Mutations in a minibinder against a Caudoviricetes nonstructural protein

The target is a nonstructural protein from Caudoviricetes.

Target sequence: MIFQVRQGVFETNSSSTHTLTICSKDDFDKWKHGEVFWLDNDWGKLQTNKSFVTPEELEELTEKYNEEQHERIDAGDKFAKVLDIDKVLNERPDYDSWRDSYWDTERSSLEAYTTDDFYVRNGDLETYSETFTSPSGDEMVAFGAFGYDG

Starting binder sequence: QLDRLLARIKAELQELFGDDSVRVEAKPNGNAFEITITTSTTEIDLAEIARAIYEVFEDVPHDPIRINIRREQ

A model of the two together, with the target as the first chain:
């Protein structure tokens, strides 16, 4: 149920795209507290169907990704590169710079996000999170970003 | 089965927005769905959309539902 946030929704009028993710409040709170990463799986680089993963799970997924990259490098793919797992887990974007600093991080190659990454990546957009109760009584969160990203 | 769920979502959103032009498309991502809603409506309550979509999926996978809302002029 939304009491206070309608004003920011669809303030732009033309070919803008807005995203909305629905998750349990428990998963959202874990994400806010740094216990999990959110996976924006548009490019499907990680071999998982989970949308929230622990650091241990992300490390394991990154190891599998790197194994595939090593095979590509050995086969002569000059554009394949392995990721630094410590940076995937621990690198922080420069929050004082332009929104693009997330894309300079090692973690961005996997489209994995901390909450801070989400804000940095979407710094020119209106971001939101709204709680609601499902028909069955479960606490849920809808979160996302909207507006034109020129 | 997916087609029926999408038809239910479309019908609910058409009624909610009062907009016959609403289109709803989905692609699976594991047990989750990425749902794209295309509408000409200018004023949208995102929590009501989320509630309407989640109500349709209440007995389906627990994974997040990702919603893309596209406005068509």
């Amino acid at each position: 149920m939304i009491f206070q946030v309608r004003q920011g929704v669809f303030e732009t009028n033309s070919s803008s795209t807005h995203t909305l993710t629905i998750c349990s409040k428990d998963d959202f709170d874990k994400w806010k507290h740094g216990e999990v990463f959110w996976l924006d799986n548009d490019w499907g680089k990680l071999q998982t169907n989970k949308s929230f993963v622990t650091p241990e799970e992300l490390e394991e997924l990154t190891e599998k990704y790197n194994e595939e990259q090593h095979e590509r490098i050995d086969a002569g793919d000059k554009f394949a590169k392995v990721l630094d797992i410590d940076k995937v887990l621990n690198e922080r974007p420069d929050y004082d710079s332009w929104r693009d600093s997330y894309w300079d991080t090692e973690r961005s190659s996997l489209e994995a996000y901390t909450t801070d990454d989400f804000y940095v990546r979407n710094g020119d957009l209106e971001t939101y999170s709204e709680t609601f109760t499902s028909p069955s009584g479960d606490e849920m969160v809808a979160f996302g970003a909207f507006g034109y990203d020129g | 089965q997916l087609d029926r769920l999408l038809a239910r979502i479309k019908a609910e959103l058409q009624e909610l927005f009062g907009d016959d032009s609403v289109r709803v498309e989905a692609k699976p991502n594991g047990n989750a769905f990425e749902i794209t809603i295309t509408t000409s409506t200018t004023e949208i309550d995102l929590a009501e959309i989320a509630r309407a979509i989640y109500e349709v999926f209440e007995d389906v996978p627990h994974d997040p539902i990702r919603i893309n809302i596209r406005r068509e002029q």

All structures and binding outcomes described here are computed predictions, not measurements.

1. R66I replaces an arginine in the binder's third strand with isoleucine. The starting design, which is the running best, has no reliable placement on the target, so the arginine's contacts are unknown. Does R66I leave the target bound more firmly in the prediction? No, less firmly. The variant cannot be placed reliably either, so no contacts explain the result, and the mutation is dropped.

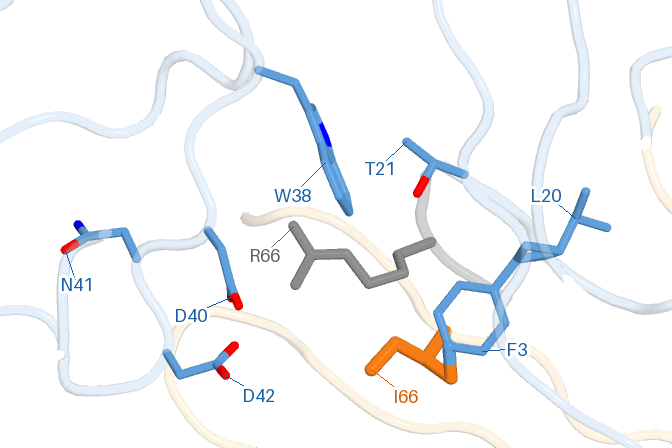
R66I near target residues L20, T21, D40 and D42, with the old side chain in gray, the new one in orange and the target's residues in blue. Here and below, any dashes link polar atoms that lie close in one sampled model; some don't hold up in repeat predictions, and the text doesn't count them.

2. A50L enlarges a residue in the binder's second helix, while R70K and R71Q replace two arginines in its third strand. None has known contacts. Is this variant expected to bind the target worse? Yes, worse. Its position on the target remains uncertain, and the three effects cannot be separated. The starting design stays.

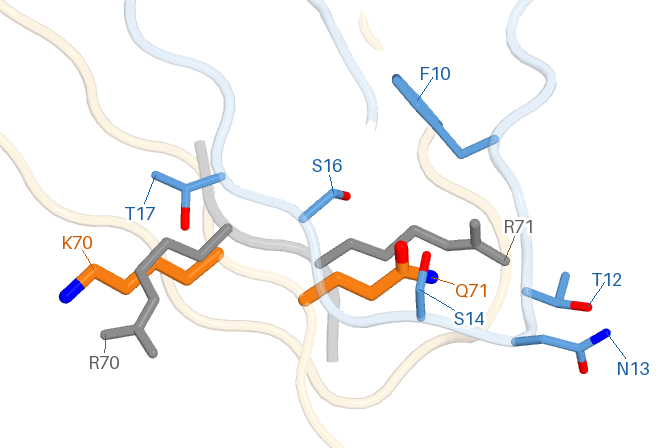
R70K and R71Q, with target residues F10, T12, N13, S14, S16 and T17.

3. A47L and Y54F alter the binder's second helix, and I67S makes a third-strand residue small and polar. Again, the old residues have no established partners. Is this variant predicted to be the better binder? No, it is predicted to be worse. Without a trustworthy arrangement of the two chains, the cause stays open, and all three mutations are discarded.

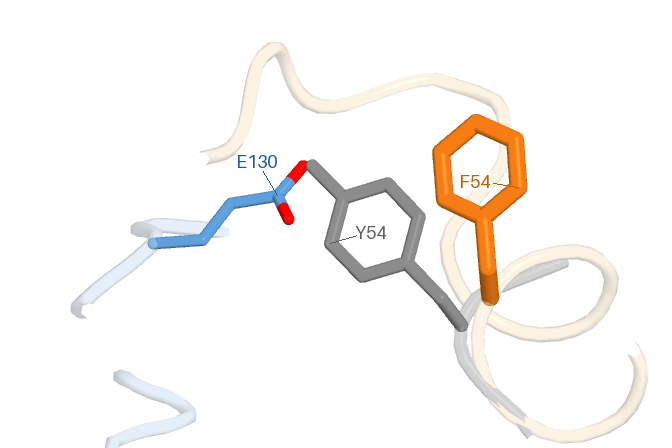
Y54F and target residue E130, with the old binder laid onto the new pose.

4. N29R adds a positive charge to the binder's first strand, L46E adds a negative one to its second helix, and N68L makes a third-strand residue hydrophobic. What the old residues touch is unknown. Is the target now modelled as more firmly bound? Yes, more firmly, and this becomes the running best. In a now well-defined complex, binder R29 forms a salt bridge with target D42, and binder L68 rests against target T17. Binder E46 hydrogen-bonds to target H18 and lies against H18, L20 and Y128, though close to the like charge of target E130. The new polar pairings may help locate the binder, but no single mutation can take the credit.

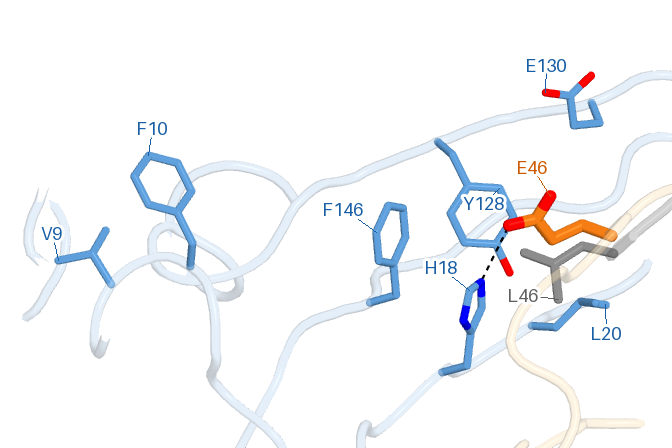
L46E, with target residues including H18, L20, Y128 and E130.

5. Y54V, P64H and I69Y come together. Binder Y54, in the second helix, lies against target I22, F132, S134 and M140, and the binder's loop residue P64 grazes target N49 and S51. Binder I69, in the third strand, touches target H18 and shares a backbone hydrogen bond with it. Is this variant expected to bind worse? Yes, worse, and it is set aside. The binder loses its defined position. Shrinking one hydrophobic contact while enlarging another could spoil the fit, although any of the three mutations may be responsible.

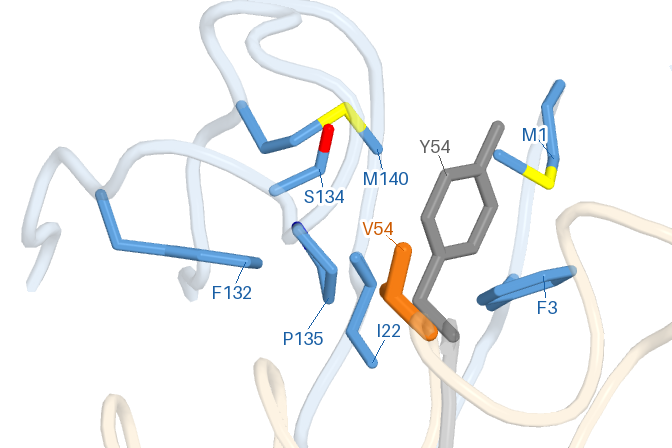
Y54V, with target residues including I22, F132, S134 and M140.

6. Y54F alone removes just the hydroxyl from the binder ring that contacts target I22, F132, S134 and M140. Is the Y54F variant predicted to be the better binder here? No, it is predicted to be worse, so tyrosine stays. The variant has no dependable docking position. Tyrosine shows no hydrogen bond to the target, so its contacts do not explain why so small a change matters.

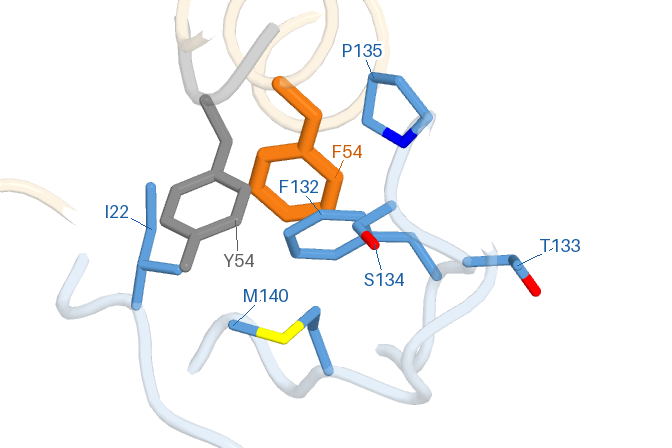
Y54F laid onto the earlier design's pose, with target residues including I22, F132, S134 and M140.

7. R51Q shortens and neutralizes a residue in the binder's second helix. The arginine lies against target F132 and hydrogen-bonds to the backbone of target T133. Would you expect R51Q to hold the target more firmly than the running best does? No, the predicted hold is far weaker, and arginine is retained. The complex becomes uncertain. Glutamine may lack the reach to cover the aromatic ring and bond to the backbone at once.

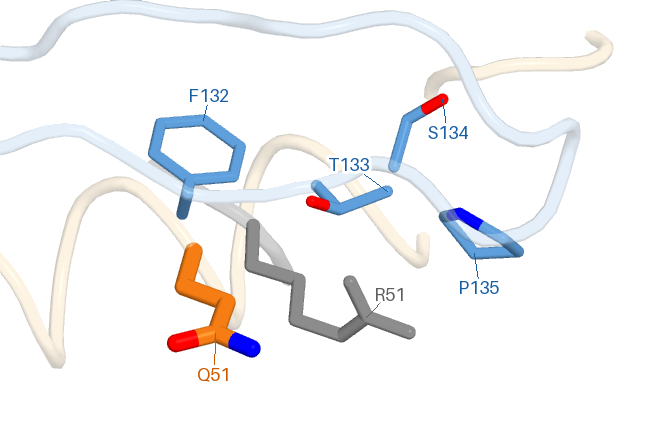
R51Q, with target residues F132, T133, S134 and P135.

8. E58Y puts an aromatic ring into a binder loop. The glutamate hydrogen-bonds to target S134 and S136, including the backbone of S136, while sitting near the negative charge of target D138. Is the E58Y variant expected to bind worse? Yes, far worse, and it is rejected. No reliable placement emerges. Tyrosine removes a possible repulsion, but its bulk may fit poorly beside these serines, and it cannot accept hydrogen bonds as a carboxylate does.

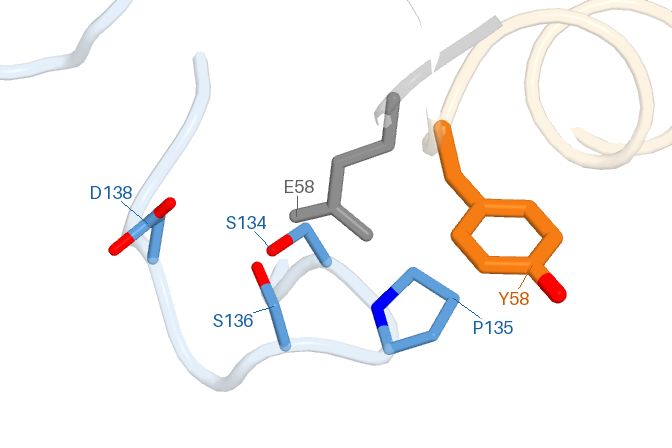
E58Y, with target residues S134, P135, S136 and D138.

9. I67V trims one carbon from a side chain in the binder's third strand. The isoleucine pairs backbone to backbone with target L20 and touches both L20 and I22. Is the I67V variant predicted to be the better binder? Yes, far better, and it becomes the running best. Binder V67 keeps the backbone bond and the packing with target L20. Target I22 now meets binder I53 and no longer touches binder positions 67 and 54. The smaller side chain may let strand and helix settle more comfortably around this hydrophobic patch.

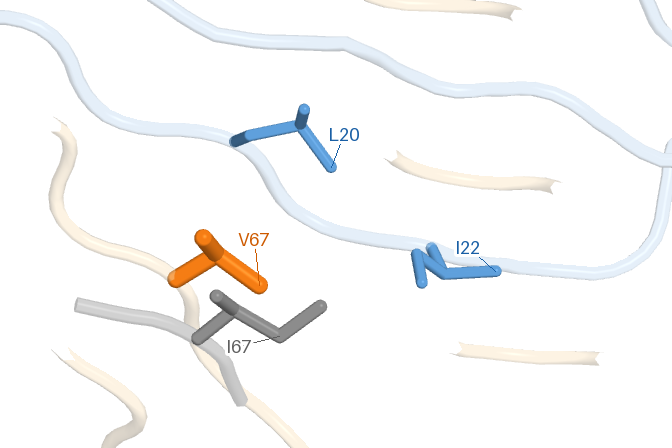
I67V, with target residues L20 and I22.

10. I53F places a ring in the binder's second helix, where the isoleucine now touches target I22. Does I53F leave the target more firmly bound in the prediction? No, far less firmly, so isoleucine stays. The binder can no longer be positioned with confidence. A rigid phenyl ring probably crowds the space where the helix meets the target strand.

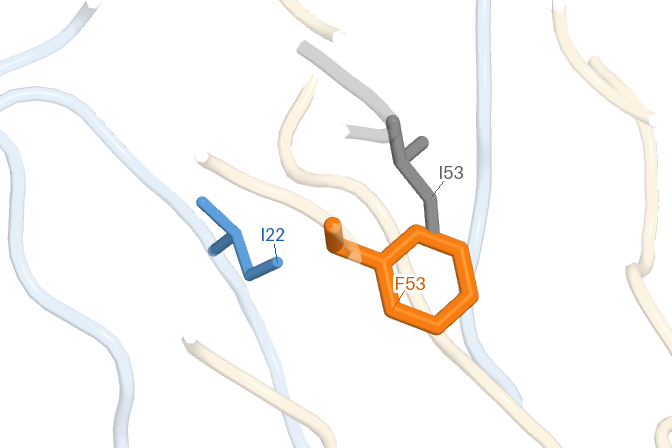
I53F, with target residue I22.

11. Y54F returns, this time in the binder carrying V67, where the tyrosine contacts target F132, S134 and M140. Is this variant expected to bind the target worse? Yes, far worse, and the running best is unchanged. Once more there is no well-defined complex. Phenylalanine is thus disfavored in both backgrounds, although the contacts still offer no clear reason.

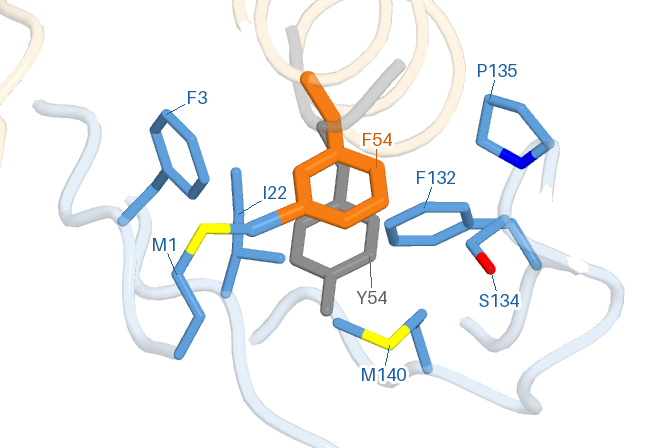
Y54F, with target residues including F132, S134, P135 and M140.

12. L68I moves the branch point of a side chain in the binder's third strand. The leucine only brushes target H18 and T19. Is the L68I variant predicted to be the better binder here? No, it is predicted to be far worse, and leucine is kept. The isoleucine lightly touches target T17 and H18, and the binder shifts. Binder Y54 regains target I22 and binder R71 hydrogen-bonds to target S16, but binder E46 approaches the like charge of target E130. Branching next to the backbone may alter how the strand sits, with that repulsion as one possible cost.

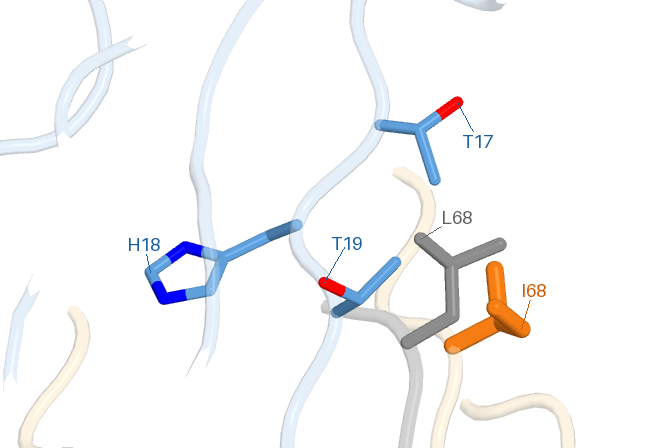
L68I, with target residues T17, H18 and T19.

13. V67W puts the largest side chain where the binder's valine touches target L20 and pairs with its backbone. Would you expect a firmer hold on the target than the running best has? No, the computed hold is far weaker, and valine stays. The variant has no credible placement. With valine also favored over isoleucine, the likely explanation is that this position has little room.

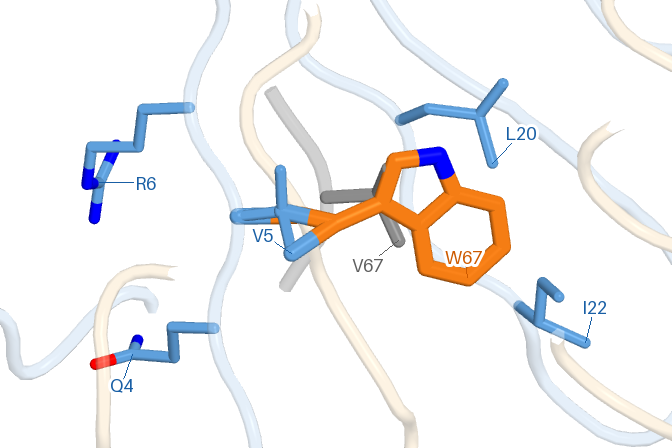
V67W, with target residues Q4, V5, R6, L20 and I22.

14. Y54I swaps the binder ring lying against target F132, S134 and M140 for a branched aliphatic side chain. Is the Y54I variant expected to bind worse? Yes, worse, so it is not kept. The isoleucine contacts target I22, F132 and S134, and the binder shifts, leaving target M140 to binder V60. Binder R29 gains a hydrogen bond to the backbone of target D40, but binder E58 loses bonds to target S134 and the S136 backbone, and binder N31 leaves target N41. Binder E34 also nears the like charge of target D42. Isoleucine's shape may seat the helix less favorably.

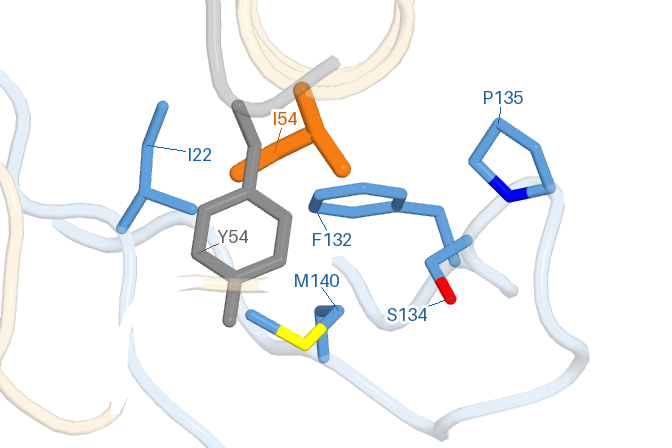
Y54I, with target residues I22, F132, S134, P135 and M140.

15. R66Q removes a positive charge from the binder's third strand, where the arginine makes only glancing contact with target L20, T21 and D40. Is the R66Q variant predicted to be the better binder? No, it is predicted to be far worse, and arginine remains. The glutamine just reaches target D42, and binder E46 ends up near the negative target E130. Such light contacts hardly explain so large a loss, but arginine may offer longer-range attraction to the target's acidic D40 and D42.

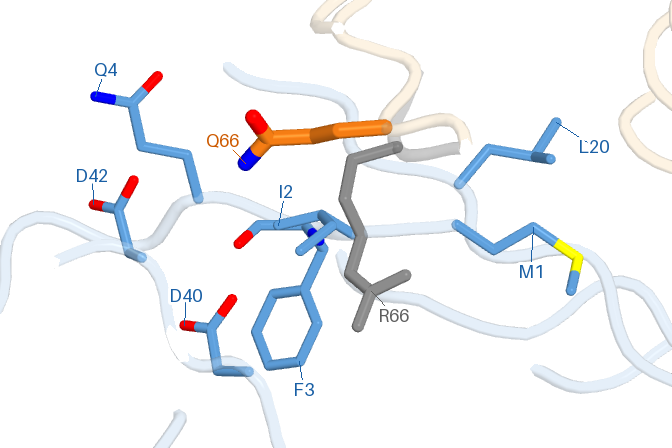
R66Q, with target residues including L20, D40 and D42.

16. Y54L puts leucine in place of the binder tyrosine that touches target F132, S134 and M140. Is the target modelled as more firmly bound than with the running best? Yes, more firmly, and Y54L is carried forward. The leucine lies against target I22, F132, P135 and M140, and binder A47 gains contact with target E130 and F132. The gain comes even though binder D45 nears the like charge of target E130, and binder N31 and E58 lose the same contacts as with Y54I. Leucine suits a helix and branches farther from the backbone than isoleucine or valine, so it may fit this hydrophobic patch better than either of them or a flat ring.

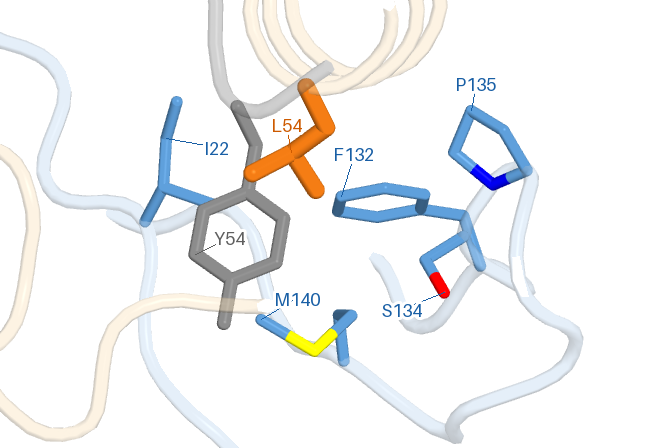
Y54L, with target residues I22, F132, S134, P135 and M140.

17. N31D, E46Q and P64K each change a charge on the binder. Its loop residue N31 hydrogen-bonds to the backbone of target L46 and T48, its E46 bonds to target H18 and touches Y128, and its P64 now nestles against target C23, S51 and F52. Is this variant expected to bind worse? Yes, worse, and none of the mutations is kept. Binder Q46 preserves the bond to target H18, but binder D31 and K64 only skim target N49. Binder H62 gains contact with target I22, C23 and M140, while binder V60 leaves target D138 and M140, and binder I65 loses its backbone bond to target I22. Disturbed loops and shorter strand pairing are plausible causes, though no mutation is tested alone.

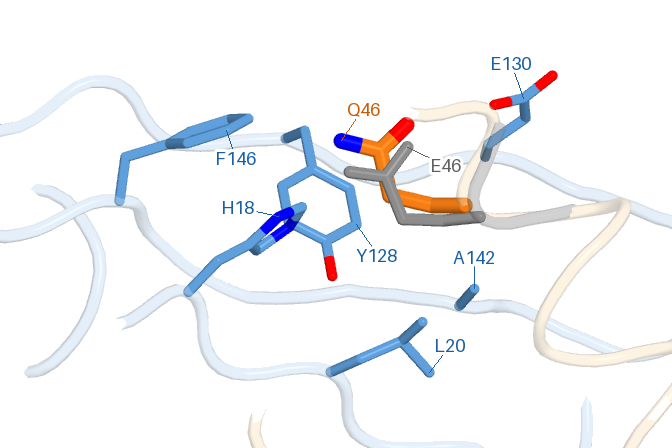
E46Q, with target residues including H18, L20, Y128 and E130.

18. I53T and V60N make two hydrophobic binder residues polar, and R66E reverses a charge. Binder I53 touches target I22, and binder V60 touches target D138 and M140. Binder R66 by now forms a salt bridge with target D40 and hydrogen-bonds to target S51 and the backbone of L39 and D40. Is this variant predicted to be the better binder here? No, it is predicted to be far worse, and it is discarded. No dependable complex remains. Repulsion from target D40 and weaker hydrophobic packing could both contribute, but their shares are unknown.

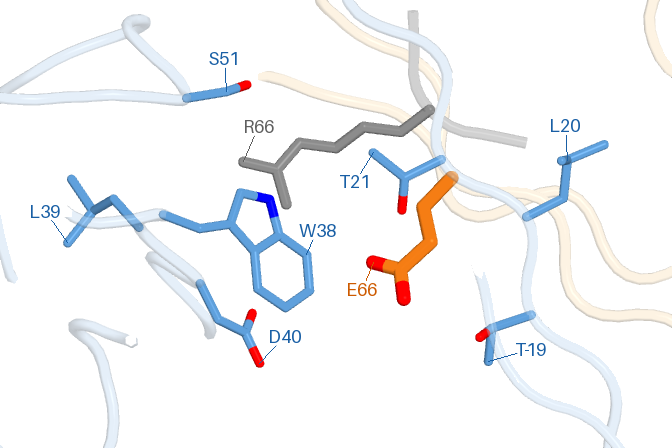
R66E, with target residues including L39, D40 and S51.

The best design overall comes from trial 16. It carries N29R, L46E, Y54L, I67V and N68L, and is predicted to bind far better than the starting design, with a confidently modelled interface.

Final binder sequence: QLDRLLARIKAELQELFGDDSVRVEAKPRGNAFEITITTSTTEIDEAEIARAILEVFEDVPHDPIRVLIRREQ

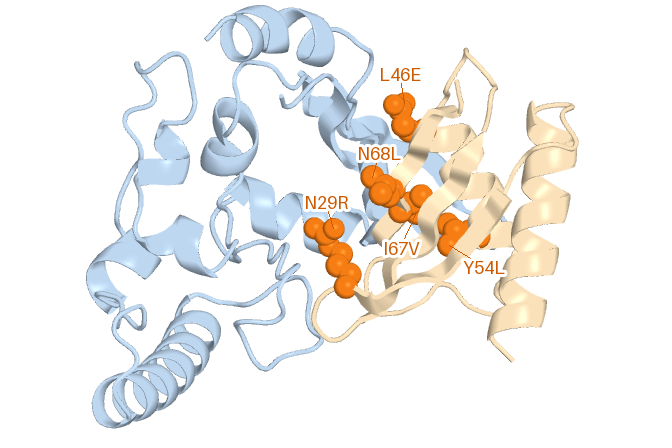
The whole final complex, with the target in pale blue, the binder in pale orange and the side chains that differ from the start as orange spheres.

The predictions favor a binder that pairs one strand with the target and lays a helix over the neighboring hydrophobic surface. Binder I65, V67 and I69 make backbone hydrogen bonds to target I22, L20 and H18, respectively. Binder I49, A50, I53 and L54 together cover target L20, I22, F132, P135 and M140. Shape appears to matter as much as hydrophobicity: the binder does best with a compact valine at 67, leucine at 54 and 68, and isoleucine at 53.

Around this core, the predictions favor binder arginines at 29 and 66, facing the target's acidic loop at D40 and D42, and at 51, reaching across target F132 to the T133 backbone. Binder E46 supplies a hydrogen bond to target H18, while the binder's N31, V60 and P64 add loop contacts. Support for binder positions 29, 31, 46, 60 and 64 comes only from combined mutations, so it is less certain.

The binder changes that the predictions disfavor are bulky rings at 53, 58 or 67, phenylalanine or isoleucine at 54, isoleucine at 68, and loss of the arginine at 51 or 66.